A tyrosine on one of the target's β-strands was the landmark of this site, with nonpolar residues around it and, in neighboring loops, a glutamate and an asparagine. The target was a DUF2116 family Zn-ribbon domain-containing protein from Flavobacteriia, possibly just one domain of it, and the binder was a nanobody. The structures and binding effects described here, however plausible, were computed and never measured.

Target sequence: MSSICKNCGTVIRGRVDKKYCDDSCRSSYHNNKYGDVTRTMRSTHRLLRRNWKILSHYYNNGATEVSYGLLHSEGFIPEYVTGVIVNESTVKYRCYEYTFEIDNEGCIHIDAGYEGY

Starting nanobody: QVQLQESGGGSVQPGGSLTLSCAASGYTGLFFTVGWFRQAPGKENEGVAAILVNLGVTTYADSVKGRFTISRDNAKDTVYLRMNSLKPEDTAIYYCASKNLPNLSLGGFDYWGQGTQVTVSS

Folding the sequences together gives this model.
Amino acid sequence: MSSICKNCGTVIRGRVDKKYCDDSCRSSYHNNKYGDVTRTMRSTHRLLRRNWKILSHYYNNGATEVSYGLLHSEGFIPEYVTGVIVNESTVKYRCYEYTFEIDNEGCIHIDAGYEGY
Amino acid sequence: QVQLQESGGGSVQPGGSLTLSCAASGYTGLFFTVGWFRQAPGKENEGVAAILVNLGVTTYADSVKGRFTISRDNAKDTVYLRMNSLKPEDTAIYYCASKNLPNLSLGGFDYWGQGTQVTVSS
């Protein structure tokens, strides 16, 4: 009696209830099945962490008002945030403990704290 | 290159309705703001409404709250201004404008359409 590996399609010798050749085939099957969402999550986390590092750097060095163009040239992507706070005609963006606004002159204003969660 | 084209202007009686359209193209990035502005004869240009297009978040001038609605289509290519309960005071040239700054302030718009006339007359 034999079964077929779910990952590679090779005949598995031994137990009839075995679904994979080995741990390598099992891992490959799961990576293929869930790989797209895992890759997206990792990519999103990388962008959020980059934004966080940039905000953290400027805030902690006392430069809480910085041009968007400068931050953008360093890889800041304001579309990747952990929250949006909307009050009437104002929009604040949150990246973990930092909040920022972008004014009409293209300056980013950075603040810190978990206020408004 | 951002390009804006208004349409839907015309004449209507007081209490009537019109919907303006702004076909917008050429933006880069995921966040941009589109607004509607108006200029009546002898008056300053006035912000009417704005939408942060990707988020769908909106703001309105006090003079139009409850009567006007700004929205966008699912493809995010077109922004609309639905104007209800129109008054003679709403008579103006209406302009579509955009900015690549993701805030809802009714100022700081860089790109402008040519305008469309709205006339509300008894």

Numbering runs sequentially along each chain, not by an antibody scheme, and every swap was made in the binder. At the start, CDR1 lay against target P78, E79 and Y93, the landmark tyrosine. CDR2 covered target V84, V86 and S89, while CDR3 reached target V91, Y93, I102 and N104. Framework K65 formed a salt bridge with target E88. A script chose the swaps, and each mutant was built on the running best and compared with it.

The first mutant was F31I+L106F. In CDR1, F31 had rested on target P78, E79 and Y93, with a backbone hydrogen bond to E79, while L106 in CDR3 had no lasting contact. Under these swaps, predicted binding was about the same, and the start remained the running best. I31 kept target P78 and E79 but lost Y93 and the hydrogen bond, and F106 found no partner. Binder L30 and L55 also lost contacts while L52 gained target V91, so the contacts did not readily explain the tie.

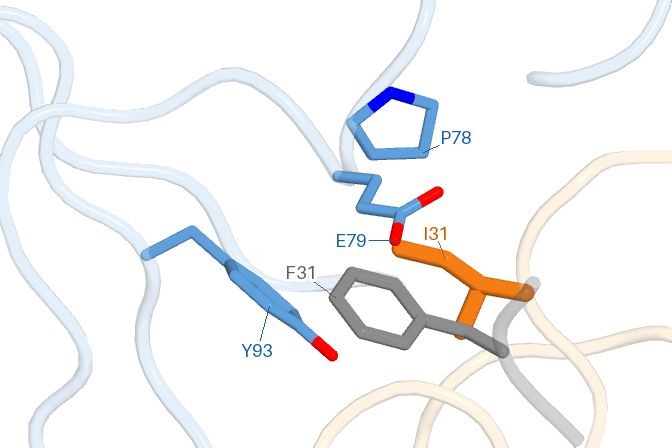
F31I near target P78, E79 and Y93, with the old side chain in gray, the new one in orange and target residues in blue. Dashes in these pictures mark polar contacts in a single prediction; the text follows the consensus of the predictions, so the two can differ.

T33V+V34I changed CDR1 residues that had no regular contact with the target. Predicted affinity was maintained, and the pair was not kept. Neither new side chain engaged the target, which probably explained the tie, although binder F31 lost its backbone hydrogen bond to target E79.

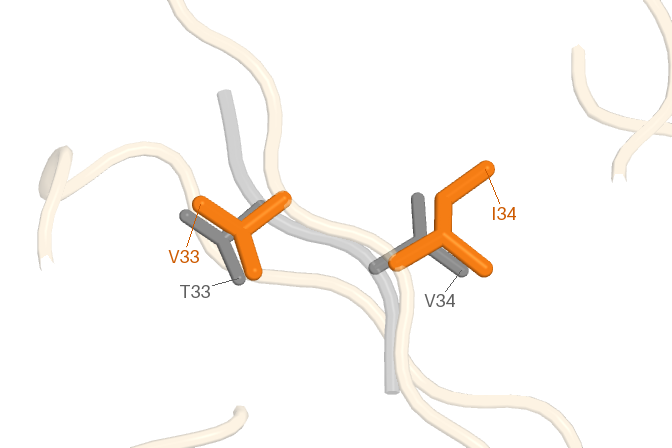
T33V and V34I, with no target residue close enough to draw.

In G29K+P102Y, G29 had only grazed target E79, while P102 in CDR3 had sat against target Y93 and I102 and hydrogen-bonded to Y93 through its backbone. With both applied, predicted binding went down, and the mutant was dropped. No reliable pose emerged. A tyrosine may have been too bulky for the proline's place, or the loop may have needed the flexibility of G29.

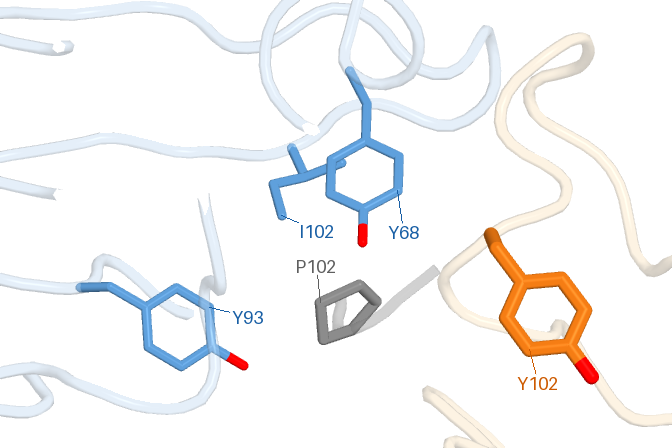
P102Y laid onto the earlier design's pose, near target Y68, Y93 and I102.

Next came L30F+S105Q. L30 had touched target E79 and made a backbone hydrogen bond to it, and S105 had hydrogen-bonded to target N104. The pair pushed predicted binding upward and became the running best. F30 still lay against target E79, though both it and binder F31 now lacked backbone bonds there. Q105 kept the hydrogen bond to target N104 and also leaned on that residue. Both new side chains were larger and may have buried more surface, but their contributions could not be separated.

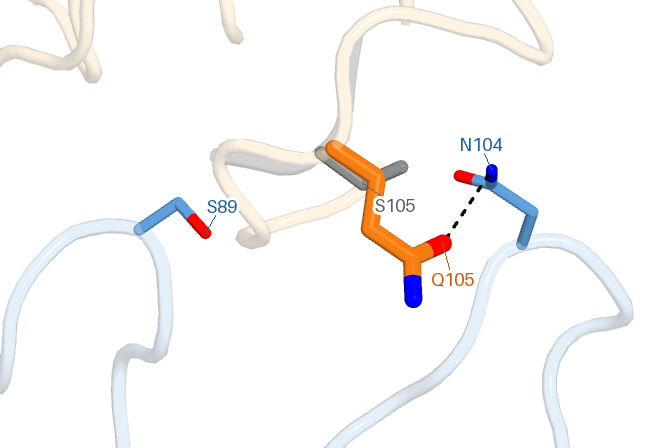
S105Q beside target S89 and N104.

N54R+P102G paired a CDR2 asparagine that had no settled contact with the proline lying against target Y93 and I102. The modeled complex suggested tighter binding, and both swaps were carried forward. R54 had no steady partner in this model. G102 kept the backbone bond to target Y93 but gave up the proline's packing, and binder F31 traded target E79 for I102. Removing the proline ring may have let the phenylalanine reach more nonpolar surface, while arginine may have suited the acidic surroundings.

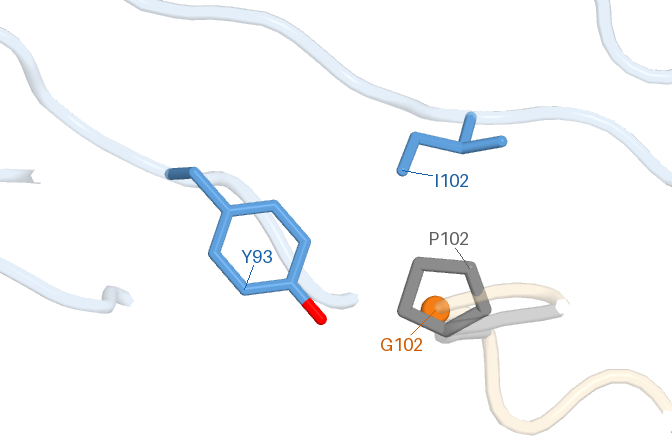
P102G beside target Y93 and I102.

F30K+F31L replaced the neighboring CDR1 rings, F30 on target E79 and F31 on target P78, Y93 and I102. For predicted binding, this was strongly detrimental, and the running best stood. K30 touched target E79 without forming a salt bridge. L31 contacted target P78, E79 and Y93 but missed I102, and binder T59 and L104 lost target S89. Leucine probably filled the patch less well, and lysine's charge brought no evident compensation.

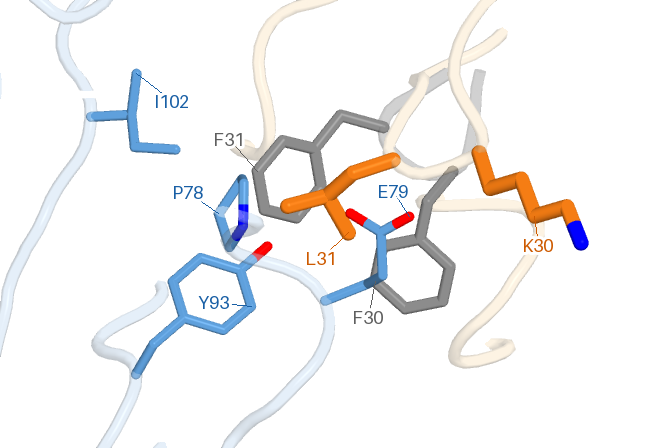
F30K and F31L near target P78, E79, Y93 and I102.

F31V+L104H changed the same F31 along with binder L104, a CDR3 residue resting on target S89 and V91. Under this pair, predicted binding was far worse, and it was discarded. The complex could not be modeled with confidence. Valine has much less reach than phenylalanine and histidine is more polar than leucine, so either could have weakened a nonpolar contact.

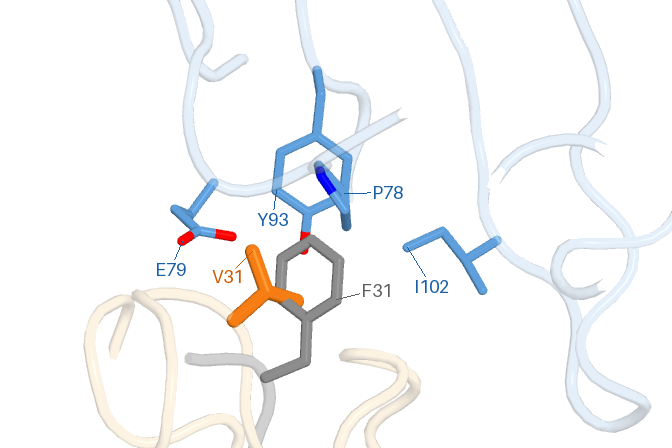
F31V near target P78, E79, Y93 and I102.

In T33V+G107H, T33 had made no lasting contact, and G107 in CDR3 had bonded to target N104 through its backbone. Predicted affinity improved greatly, making this the running best. V33 stayed off the target, while H107 kept the backbone bond and added side-chain hydrogen bonding to target N104. Binder F30 gained target Y93, and F31 gained target Y68 and I108. Binder L101 and N103 let go of target N104, and G102 lost its bond to target Y93.

The interface had evidently resettled, and binder R54 now formed a salt bridge with target E79. Histidine seemed the likelier driver, since T33V had appeared in an earlier tie, but neither swap was tested alone.

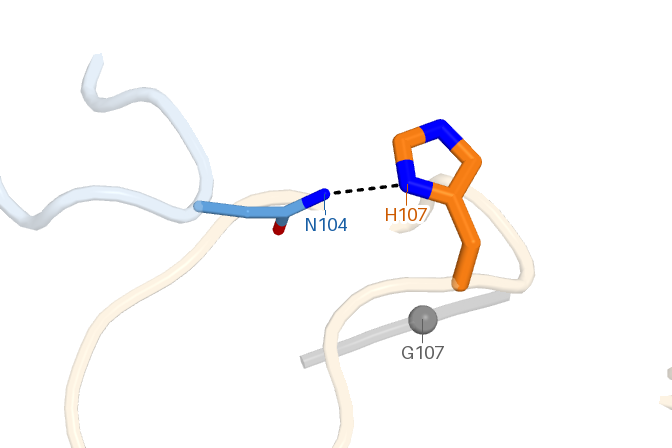
G107H beside target N104.

F30L+N103D altered F30, by now against target P78, E79 and Y93, and N103, which lay along target T90 and V91 and hydrogen-bonded to the backbones of target V91 and I102. With these applied, predicted binding fell steeply, and they were not adopted. The model offered no dependable pose. Aspartate cannot donate hydrogen bonds as asparagine does, and its charge would be costly to bury. Leucine may also have covered less of the ring's footprint.

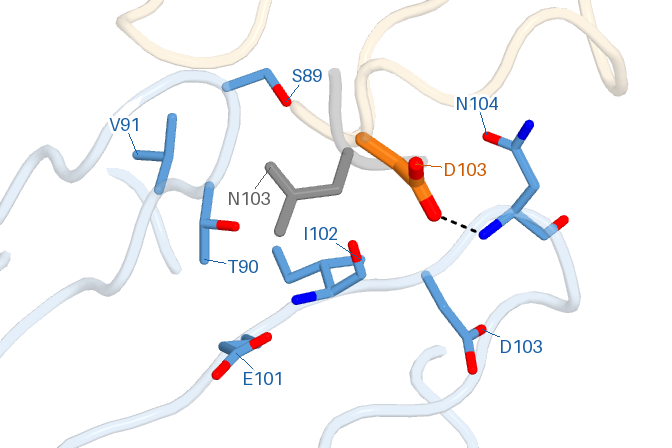
N103D among target S89, T90, V91, I102 and N104.

R54V+L104F involved the arginine paired with target E79 and the leucine that touched target S89 and V91 and shared a backbone-to-backbone hydrogen bond with S89. The pair drove predicted binding sharply downward and was set aside. The binder's placement became uncertain. Valine could not form the salt bridge, and a rigid ring may have fitted the leucine's space poorly.

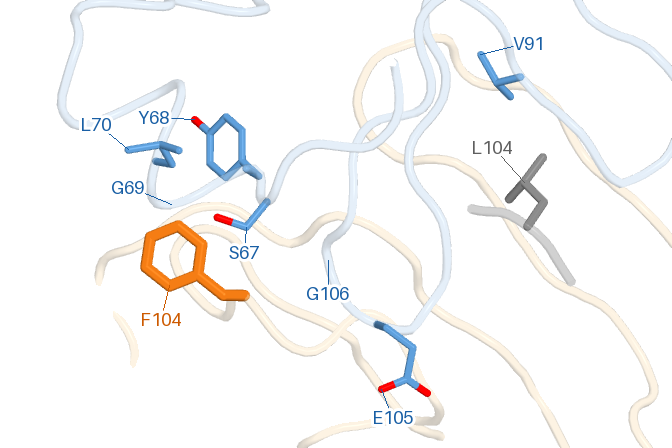
L104F laid onto the earlier design's pose, near target Y68, V91 and G106.

In L101D+N103S, L101 had nestled against target Y68, I102 and G106, and N103 had bridged the backbones of target V91 and I102. Modeling suggested much looser binding, so the running best was unchanged. No trustworthy arrangement was found. Aspartate would bring charge to a largely nonpolar spot, and serine was probably too short to span the asparagine's partners.

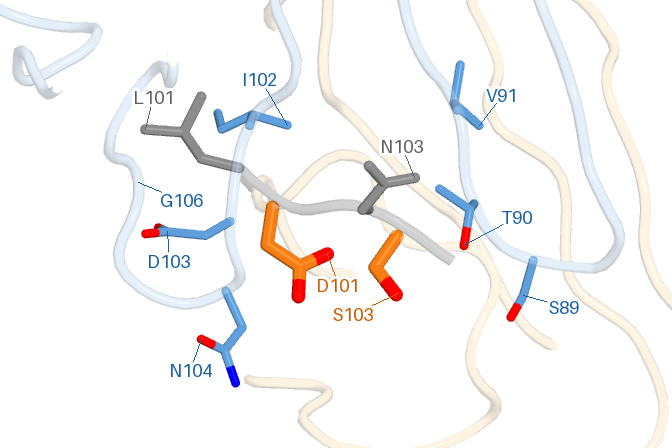
L101D and N103S near target V91, I102, N104 and G106.

F31I+G108L changed F31, now surrounded by target Y68, P78, Y93, I102 and I108, and binder G108, which just brushed target N104. For predicted binding, the combination was highly detrimental, and it was left behind. It yielded no convincing pose. F31I had been tolerated in the starting design, so either the ring mattered more in its fuller pocket or leucine crowded the CDR3 loop.

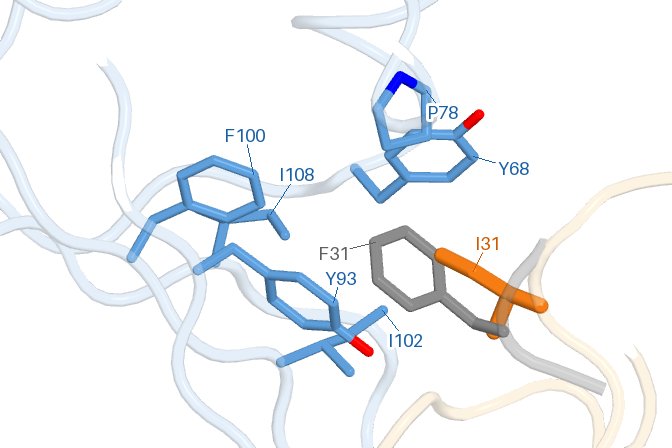
F31I laid onto the earlier design's pose, among target Y68, P78, Y93, F100, I102 and I108.

F31Y+G102T added a hydroxyl to that same ring and a side chain to G102, which had skimmed target I102, D103 and N104. Under these swaps, predicted binding was far worse, and neither was retained. The pose was unresolved. The hydroxyl may have lacked room or a partner in the pocket, and branched threonine may have blocked a backbone shape that glycine allowed.

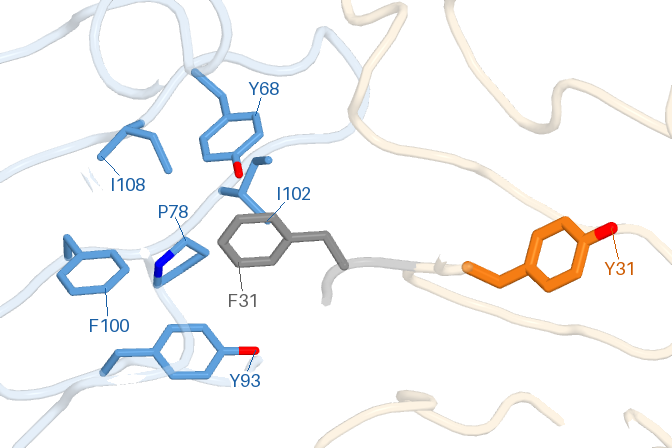
F31Y laid onto the earlier design's pose, among target Y68, P78, Y93, F100, I102 and I108.

F30L+L104R replaced F30, on target P78, E79 and Y93, and L104, on target S89 and V91. Predicted affinity worsened greatly, and the running best held. The model could not place the binder reliably. A long, charged arginine seemed a poor match for the target valine, though the loss of the ring at binder position 30 could have contributed too.

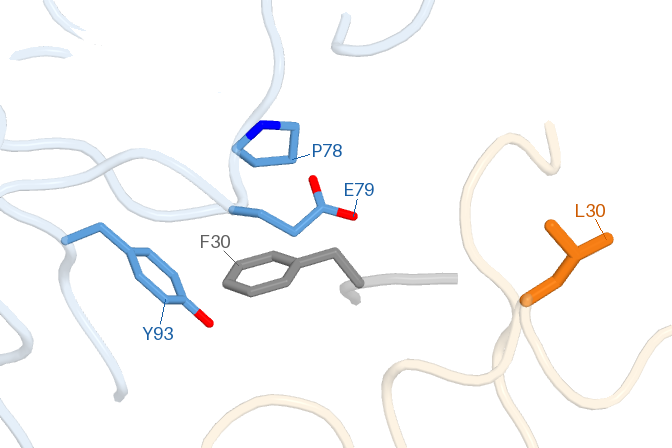
F30L laid onto the earlier design's pose, near target P78, E79 and Y93.

In V57A+G108S, V57 of CDR2 had rested on target V86, and G108 had been at the fringe of target N104. With both applied, predicted binding stayed roughly flat, and the mutant was not taken forward. A57 still reached target V86, S108 settled against target N104, and binder Q105 gained a hydrogen bond to target T90. Binder L55 lost target Y93, and H107 lost its backbone bond to target N104. Small side chains apparently fitted both positions, with gains and losses perhaps cancelling.

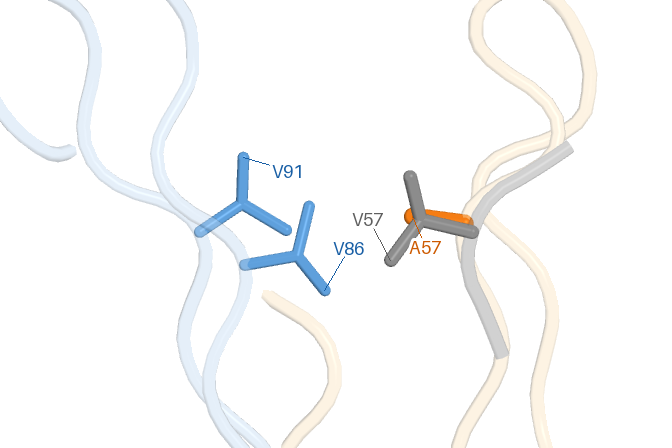
V57A near target V86 and V91.

G102W+H107N changed the glycine skirting target I102, D103 and N104, and the histidine that bonded to target N104 through both backbone and side chain. This pushed predicted binding far downward, and the pair was dropped. There was no credible pose to inspect. Tryptophan probably needed more room than the loop had, and asparagine, though able to hydrogen-bond, may not have matched histidine's geometry.

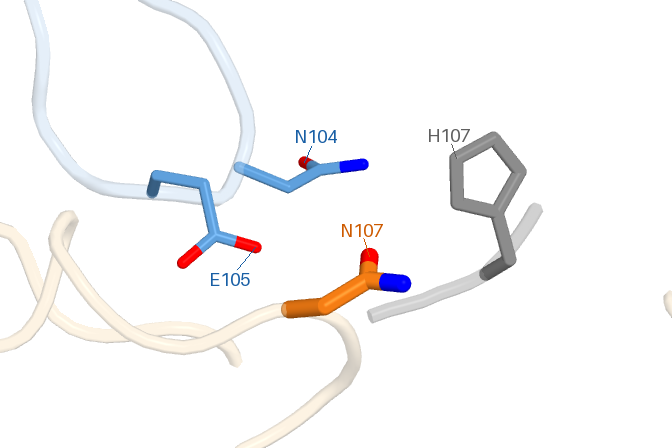
H107N laid onto the earlier design's pose, beside target N104 and E105.

In T59Y+Q105T, both old residues had met target S89, T59 by side-on contact from CDR2 and Q105 by a hydrogen bond between backbones. The modeling pointed to much weaker binding, and the swaps were not kept. The docking was again uncertain. Tyrosine may have crowded the target's S89 loop, or threonine's branching may have disturbed the backbone pairing.

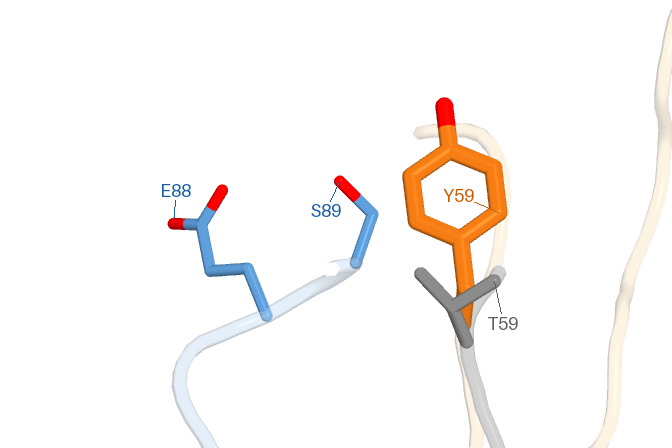
T59Y laid onto the earlier design's pose, near target E88 and S89.

F31M+L104H changed the ring in the pocket around target Y93 and the leucine on target S89 and V91. For predicted binding, this was severely detrimental, and the running best stayed. No well-defined complex emerged. Flexible methionine may not have substituted for a flat ring, and histidine again put polarity against the target valine. Since L104H always came with a swap at binder position 31, its own cost remained unknown.

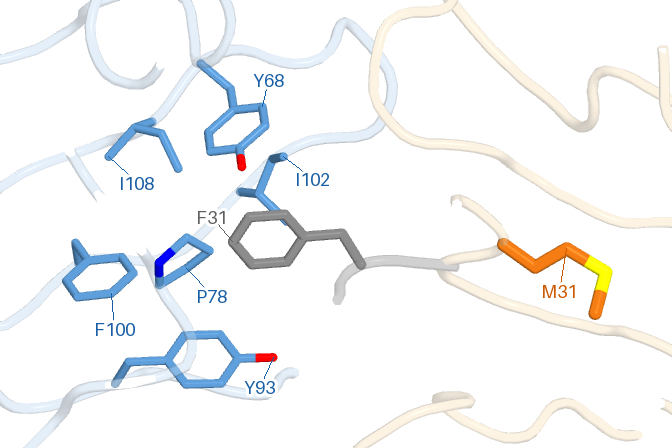
F31M laid onto the earlier design's pose, among target Y68, P78, Y93, F100, I102 and I108.

The overall best was the mutant that added T33V+G107H, carrying L30F+T33V+N54R+P102G+S105Q+G107H in all. It had a confidently modeled interface and was predicted to bind far better than the start.

Final nanobody: QVQLQESGGGSVQPGGSLTLSCAASGYTGFFFVVGWFRQAPGKENEGVAAILVRLGVTTYADSVKGRFTISRDNAKDTVYLRMNSLKPEDTAIYYCASKNLGNLQLHGFDYWGQGTQVTVSS

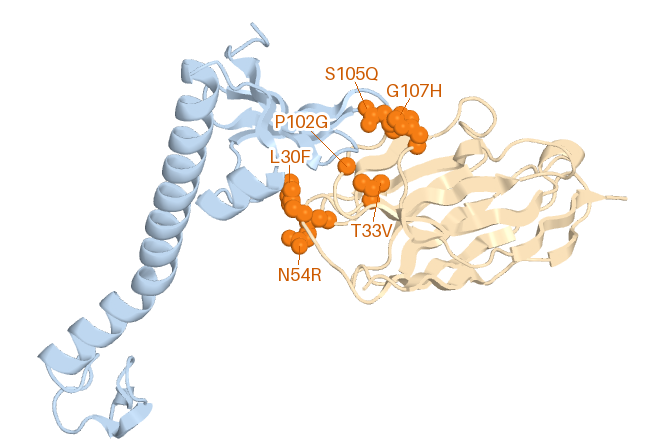
The whole final complex, with the target pale blue, the binder pale orange and the side chains that differ from the start as orange spheres.

Because swaps always came in pairs, the preferences at single positions remained inferences. The predictions favored nonpolar cover around target Y93: binder F31 in the pocket it formed with target Y68, P78, I102 and I108, F30 alongside, and L101 against target Y68, I102 and G106. Along target V84, V86 and V91, they favored aliphatic residues at binder positions 52, 55, 57 and 104, with alanine apparently sufficient at 57.

The favored polar contacts were binder R54 with target E79, binder N103 with the backbones of target V91 and I102, and binder K99 and H107 with target N104. The backbones of binder L104 and Q105 paired with target S89, with T59 beside it. Glycine suited binder position 102, and glycine or serine suited 108. The predictions argued against giving up either CDR1 phenylalanine in this interface, putting charge at binder 101, 103 or 104, replacing L104 with a ring, or adding bulk at binder 59, 102 or 108.